# Fitting a minibinder to an XRE-family regulator

A surface that mixes charged and oily side chains poses a chemical problem: a binder has to cover the oily groups without cutting the charges off from water or a suitable partner. The target here, a Bacillota transcriptional regulator containing an XRE-family helix-turn-helix domain, offered such a surface.

Target sequence: MDTIGQRIRYARKLSNLTISDVSKMTGLSPGNLSELENDKFAPSAHSLIAFRKAFHVHIDWILTGNPPIYLEECDKIQEEQPPYLTQQEKKLLKAFWSLDEEKKRDILGYINVVMNLSKKDE

The starting binder had 71 residues and met the target with two helices and a trailing loop.

Starting sequence: SPMTRREQRDLVRATRIVDVSEELYREAIARGDSPESRRAARRALLAALSALATILEPLEKNPSVPEFIDQ

Computed backbone of the complex, before any changes:
Amino acid sequence: MDTIGQRIRYARKLSNLTISDVSKMTGLSPGNLSELENDKFAPSAHSLIAFRKAFHVHIDWILTGNPPIYLEECDKIQEEQPPYLTQQEKKLLKAFWSLDEEKKRDILGYINVVMNLSKKDE
Amino acid sequence: SPMTRREQRDLVRATRIVDVSEELYREAIARGDSPESRRAARRALLAALSALATILEPLEKNPSVPEFIDQ
């Protein structure tokens, strides 16, 4: 994600929300949200505050791409609610646990090798 | 021992970042985005995979799927 609009779209997808959902939560029109996600114009301060509330993300991350992504609120409140996983995410994690220890280690090692090669290509 | 709610949340967030990053990478390829844009999307996906791998590494010795995933 290289642009503000791309990070807004990314935050919405991470929250598993549609444009319509975000419109209802923020009061921004669906057309306005679509244009913001496509970098047609920069978000106003009002829009950024609304996105922080809706997505639970740092405004600085939306504007600059610098981590961390998520606001850290009271951990007790967040810890009282079970996390939600999509069916695809459950499938991915269950597939990892279906592997024996050796294959788990091999998969994790492979990811690290690929990441190091990718960094060299930059 | 079972994962804390914080650990569960971190695993879920890292997994979702991989899933969304993969979707955006596939879309960038399908749209025919510039080579630079596609490389940026690929870097985001690989970074997401690395972050997920870091969370999974201490769990590799756990033989059973955590209960919250089966629900």
């Amino acid at each position: 994600m290289d642009t503000i609009g791309q990070r807004i779209r990314y935050a919405r997808k991470l929250s598993n929300l549609t444009i319509s959902d975000v419109s209802k939560m923020t009061g921004l029109s669906p057309g306005n949200l679509s244009e913001l996600e496509n970098d047609k114009f920069a978000p106003s301060a009002h829009s950024l505050i609304a996105f922080r509330k809706a997505f639970h993300v740092h405004i600085d991350w939306i504007l600059t791409g610098n981590p961390p992504i998520y606001l850290e609120e009271c951990d007790k409140i967040q810890e009282e609610q079970p996390p939600y996983l999509t069916q695809q995410e459950k499938k991915l994690l269950k597939a990892f646990w279906s592997l024996d220890e050796e294959k788990k280690r091999d998969i994790l090692g492979y990811i690290n090798v690929v990441m190091n090669l990718s960094k060299k290509d930059e | 021992s079972p994962m804390t709610r914080r650990e569960q949340r971190d695993l879920v967030r890292a997994t979702r970042i991989v899933d969304v990053s993969e979707e955006l990478y596939r879309e960038a390829i399908a749209r025919g985005d510039s080579p630079e844009s596609r490389r940026a999307a690929r870097r985001a996906l690989l970074a997401a995979l690395s972050a997920l791998a870091t969370i999974l590494e201490p769990l590799e010795k756990n033989p059973s799927v955590p209960e919250f995933i089966d629900q």

All structures were computed, and the effect of each edit was inferred from the predicted interface rather than measured. Each round began from the best design so far, called the parent, and was judged against it. Edits always refer to the binder.

## The two helices against the target's C-terminal region

Round 1 made T15R in the binder's first helix, where threonine rested against target E89 and L93. In terms of predicted binding, this was a large step backward from the parent, and the variant could not be placed reliably on the target. Although arginine could in principle pair with the glutamate, it probably needed more room than this site offered.

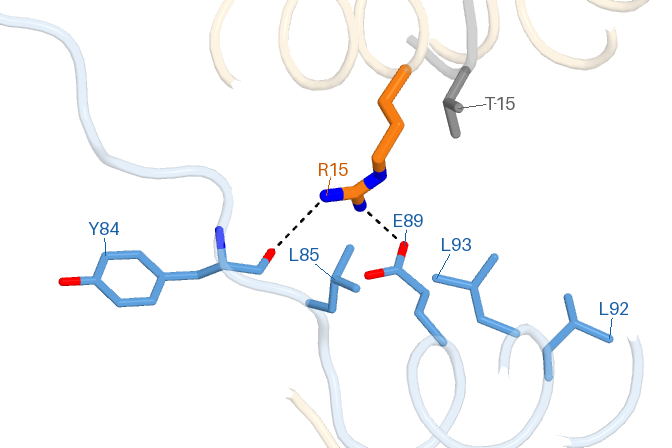
The T15R site, with the old side chain in gray, the new one in orange, and target Y84, L85, E89, L92 and L93 in blue. These views use one predicted model apiece and draw its polar contacts as dashes; the text goes by what most predictions agree on, which may be fewer bonds.

Round 2 tried L56F in the second helix, replacing a leucine that nestled among target F96, W97 and L108. Put simply, the binder was predicted to stick far less tightly. No convincing complex emerged, which suggested that a rigid aromatic ring was the wrong shape for this patch, despite being suitably hydrophobic.

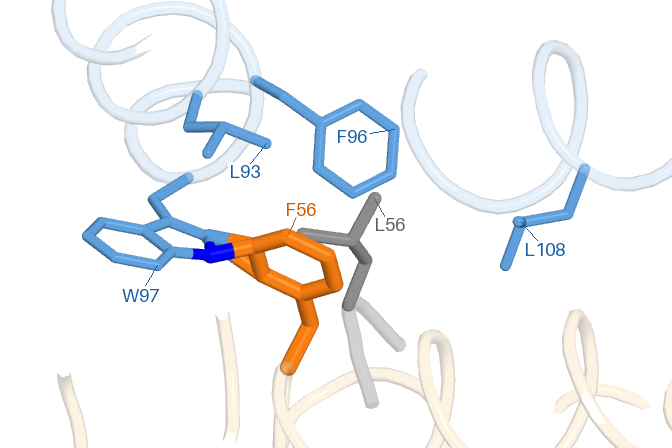
L56F beside target L93, F96, W97 and L108.

## The proline-rich loop and the aromatic patch

Round 3 introduced R5H near the start of the first helix, where arginine lay against target P82. With histidine there, the computed verdict was essentially no change, and the parent was kept. The ring touched the neighboring target P83 instead, apparently trading one proline contact for another of similar value.

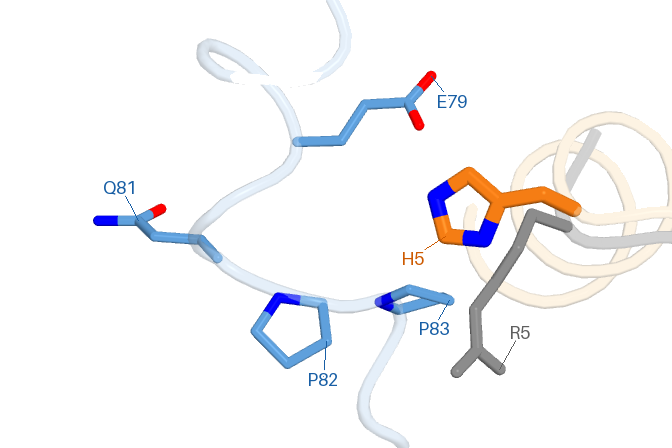
R5H with target E79, Q81, P82 and P83.

Round 4 combined E60A in the second helix with V65F in the trailing loop. The glutamate had touched target K104 and formed a salt bridge with R105, while the valine lay on target W97. For predicted binding, the pair was neither a gain nor a loss, and it was set aside. Alanine met target F96 and phenylalanine reached target L93 as well as W97, but binder L56 and L59 lost their hold on that tryptophan. New packing may simply have offset what was lost.

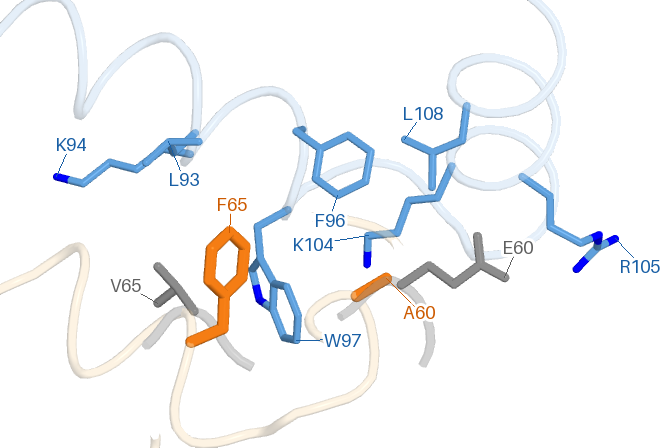
E60A and V65F among target L93, F96, W97, K104 and R105.

## The arginines along the interface

Round 5 paired V12E with R16L in the first helix. The valine had packed against target P83 and L85. The arginine had touched target L14, formed a salt bridge with E89 and hydrogen-bonded to the backbone of Y84. This binder was expected to hold on far more weakly, and its position on the target became uncertain. Either a charge in an oily site or the loss of arginine's polar bonds could have been responsible.

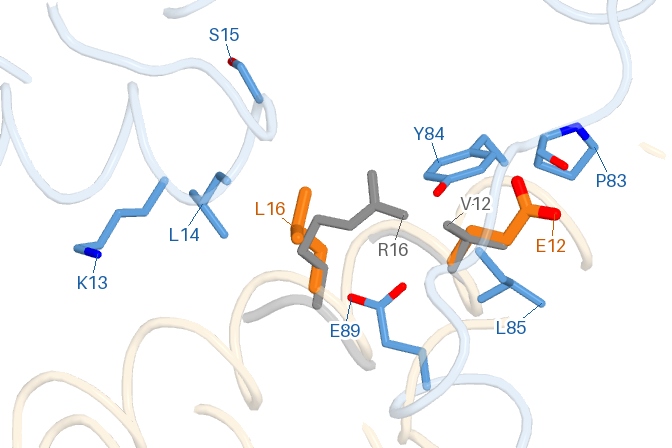
V12E and R16L, laid onto the parent's pose, near target L14, P83, Y84, L85 and E89.

Round 6 made R9H, replacing a first-helix arginine that formed a salt bridge with target E72. The verdict for modelled binding was little change, so the parent stayed. Histidine hydrogen-bonded to the backbone of target Q78 and Q81 and leaned on Q78 and P83, contacts that plausibly made up for the missing charge pair.

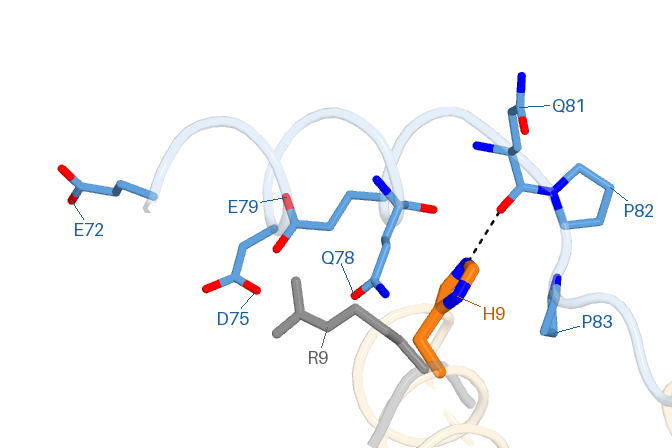
R9H with target E72, Q78, Q81 and P83.

Round 7 tested R42M in the second helix, where arginine donated a hydrogen bond to target S118. In terms of predicted binding, the edit came out about level with the parent and was not kept. Methionine found no lasting partner, and binder S50, A53 and L56 shed contacts while R5 and V12 gained some. The hydrogen bond therefore seemed dispensable.

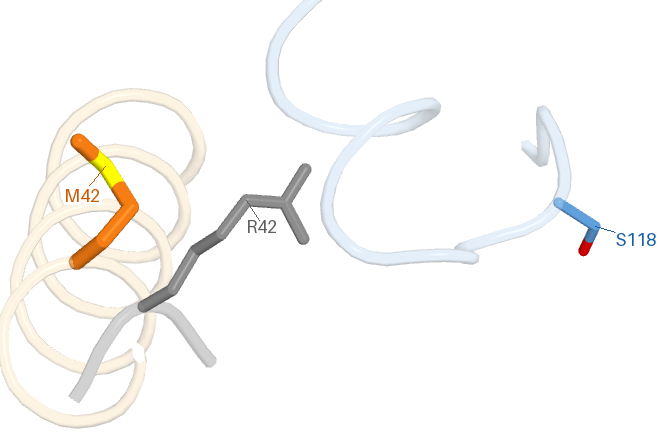
R42M beside target S118.

Round 8 returned to the arginine paired with target E72, this time with R9K. Put simply, the prediction was a much looser grip, with no dependable bound arrangement. The contacts did not explain this, since lysine kept the positive charge and the more drastic change to histidine had been tolerated.

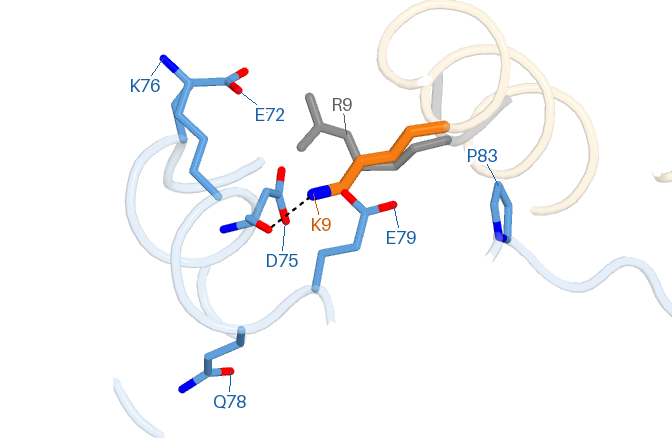
R9K among target E72, D75, Q78, E79 and P83.

Round 9 introduced R16V, replacing the arginine that linked target L14, E89 and the Y84 backbone. The computed verdict was severe impairment, and the binder had no well-defined placement. A short, branched hydrocarbon could supply neither the salt bridge nor the hydrogen bond, which was the likely cause.

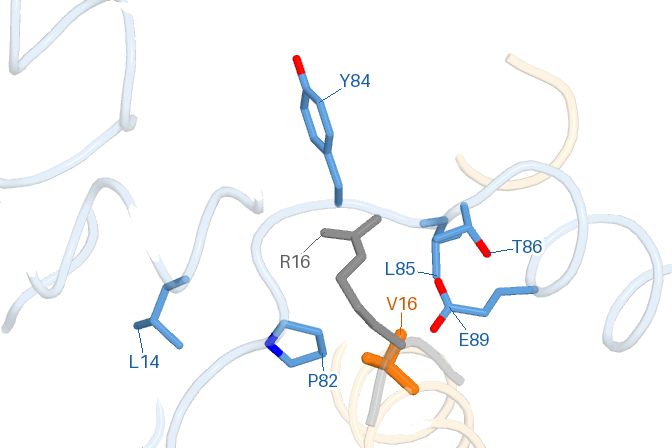
R16V with target L14, Y84, L85 and E89.

Round 10 tried R9L, exchanging the salt-bridge partner of target E72 for a nonpolar side chain. In terms of predicted binding, this was an improvement, and the variant became the parent. Leucine packed against target Q78, while binder R6 gained a salt bridge with target E79 and binder R5 a hydrogen bond to the backbone of target Q81. Leucine, which suits helices well, may have helped its neighbors settle against the target. Across the residues tried here, positive charge was a poor guide to the outcome.

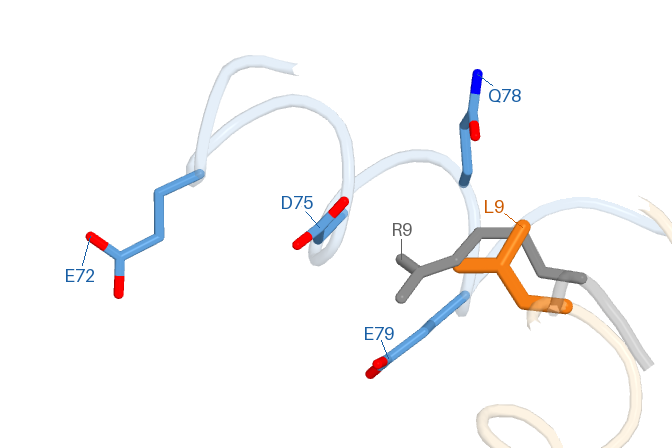
R9L beside target E72, D75, Q78 and E79.

## The middle of the first helix and the end of the second

Round 11 made I17E, at a first-helix isoleucine that only grazed target Y10 and L14. The edited binder was predicted to stick more tightly and was carried forward. Glutamate both lay against target Y10 and hydrogen-bonded to it, and farther off binder R43 gained a salt bridge with target D2. Tyrosine's hydroxyl is a good donor to a carboxylate, so a marginal oily contact had probably given way to a more useful polar one.

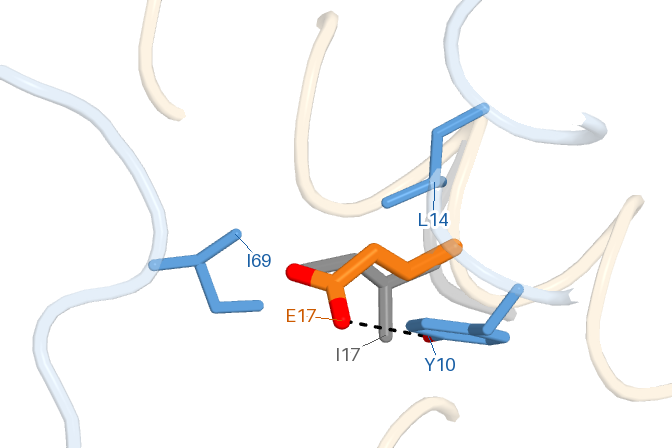
I17E with target Y10, L14 and I69.

Round 12 tested R16L alone, again removing the arginine that touched target L14 and bonded to E89 and the Y84 backbone. The verdict for predicted binding was a heavy loss, and no trustworthy complex remained. In this parent, the edit was thus damaging without V12E. Together with the valine result, this implied that hydrophobic packing could not replace arginine's polar bonds.

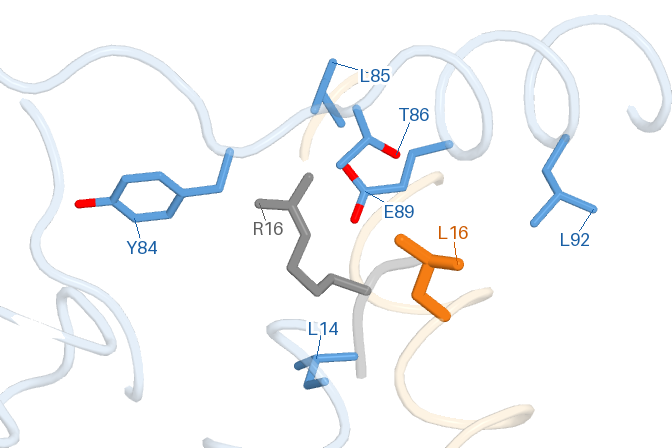
R16L among target L14, Y84, L85, E89 and L92.

Round 13 combined D19L in the first helix with E60M in the second. In the parent, the aspartate hydrogen-bonded to target Q88 but sat against the like charge of E89, and the binder's glutamate now touched only target K104. For computed binding, the pair was a step forward, and both edits entered the parent.

Leucine packed against target Q88, E89 and L92, while methionine spread across target F96, K104, R105 and L108. The first edit plausibly relieved charge repulsion, and the second offered a flexible nonpolar chain to a patch that included the hydrocarbon stems of lysine and arginine. Neither was tested alone, so the credit could not be assigned.

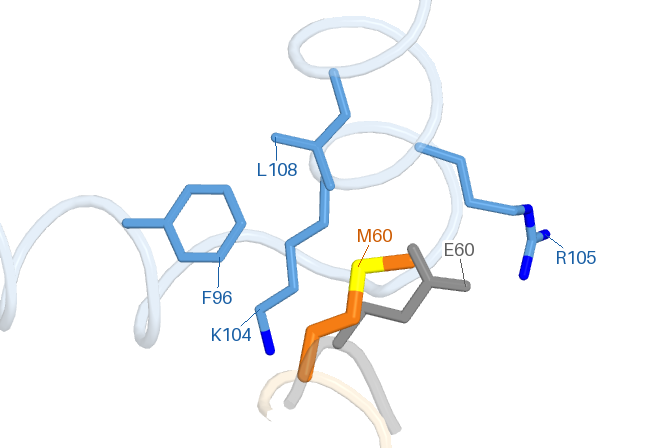
E60M with target F96, K104, R105 and L108.

## Along the first helix and out to the trailing loop

Round 14 paired T15V with V20I. The threonine lay against target E89 and L93, and the valine against target Y10, K13 and L14. Put simply, the pair was predicted to make the binder stick less tightly, and it was dropped. Both new side chains kept the same partners, but salt bridges from binder R6 to target E72 and from binder E27 to target K13 disappeared. Small changes in bulk or polarity may have shifted the helix, though neither edit could be singled out.

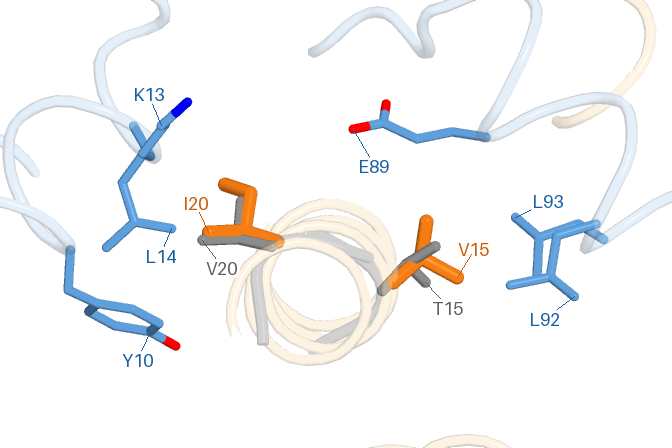
T15V and V20I beside target Y10, K13, L14, E89 and L93.

Round 15 introduced Q8R, where glutamine rested on target P83. With this edit, the modelled verdict was impairment, and the parent stood. Arginine touched target P82 instead, and binder R6 and L9 gained contacts with target E79, but the same two salt bridges were lost as in the previous round. The longer side chain perhaps seated the helix less favorably.

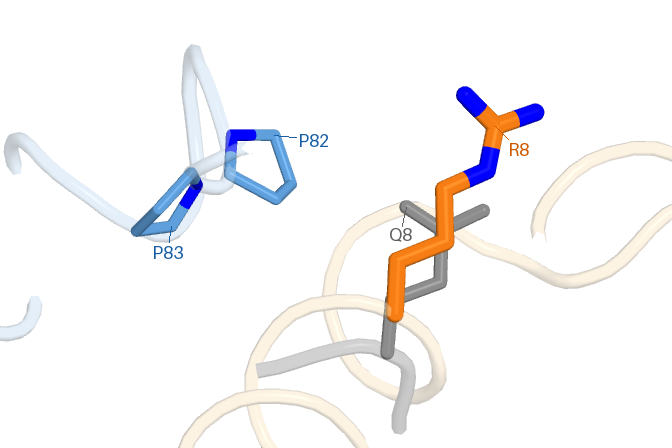
Q8R with target P82 and P83.

Round 16 made L11V and E27Q together. The leucine had touched target L93, and the glutamate had paired with target K13. In terms of predicted binding, this was a step backward, and neither edit was retained. Valine still reached target L93, but glutamine had no consistent partner, and binder R16 lost contact with target L14. The missing charge pair, the shorter hydrophobic side chain or both could have accounted for the decline.

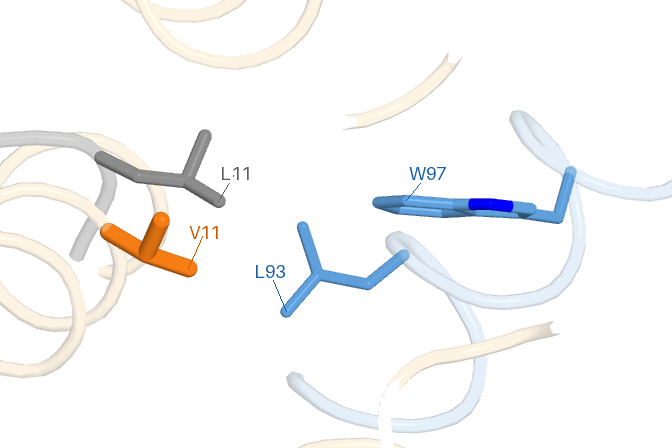
L11V beside target L93 and W97.

Round 17 combined R16D with N62V in the trailing loop. The arginine had bonded to target E89 and the Y84 backbone, while the asparagine used its own backbone to hydrogen-bond to target W97. The binder was expected to cling far less tightly, and the parent was kept. No reliable bound structure was available to inspect. Aspartate would probably repel target E89, in keeping with the earlier losses on removing this arginine, but the loop edit might also have contributed.

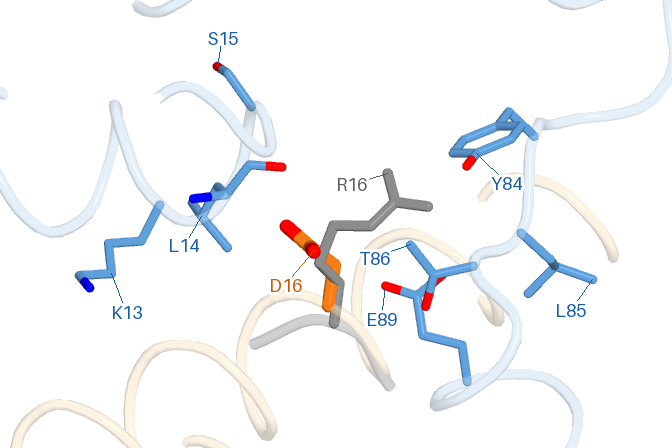
R16D, laid onto the parent's pose, near target K13, L14, Y84 and E89.

## The whole interface

The best design came from round 13 and carried R9L, I17E, D19L and E60M. Its predicted binding was far better than that of the starting design, and its interface was modelled with confidence.

Final sequence: SPMTRREQLDLVRATREVLVSEELYREAIARGDSPESRRAARRALLAALSALATILEPLMKNPSVPEFIDQ

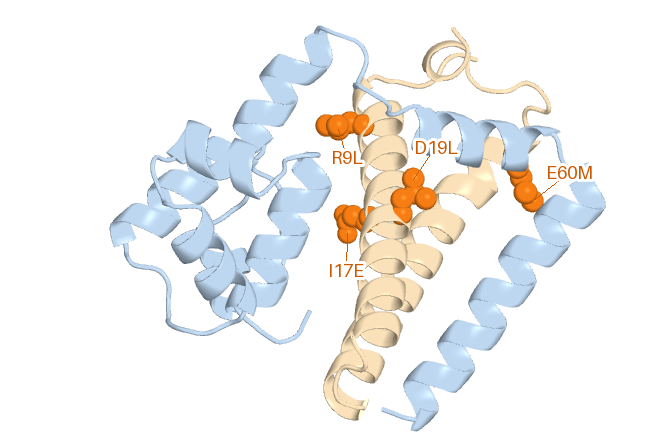
The final complex, with the target in pale blue, the binder in pale orange and the side chains that differ from the start as orange spheres.

The predictions favored, most consistently, arginine at binder position 16, joining target E89 to the backbone of Y84. Every variant without it fared far worse. Around it, they favored leucine at position 9, which finally lay against target D75 and P83, and a hydrogen-bond acceptor at position 17, where glutamate ended up bonded to target Y10 and Y70. Nonpolar side chains at positions 19 and 60 were favored as a pair over the original acids.

The rest of the modelled interface relied on compact binder residues at 12, 15 and 20, leucine at 11 against target L93, and glutamates at 23 and 27 facing target K13. Binder L56, L59 and the trailing loop gathered around target W97. Positions 5 and 42 each tolerated the one substitution tried.

The predictions argued against arginine at binder positions 8 and 15, lysine at 9 and phenylalanine at 56. They also disfavored T15V with V20I and L11V with E27Q, while V12E and N62V could not be judged apart from the loss of binder R16. Overall, they favored aliphatic side chains that fitted the target's oily patches, with polar groups placed where a specific partner awaited them.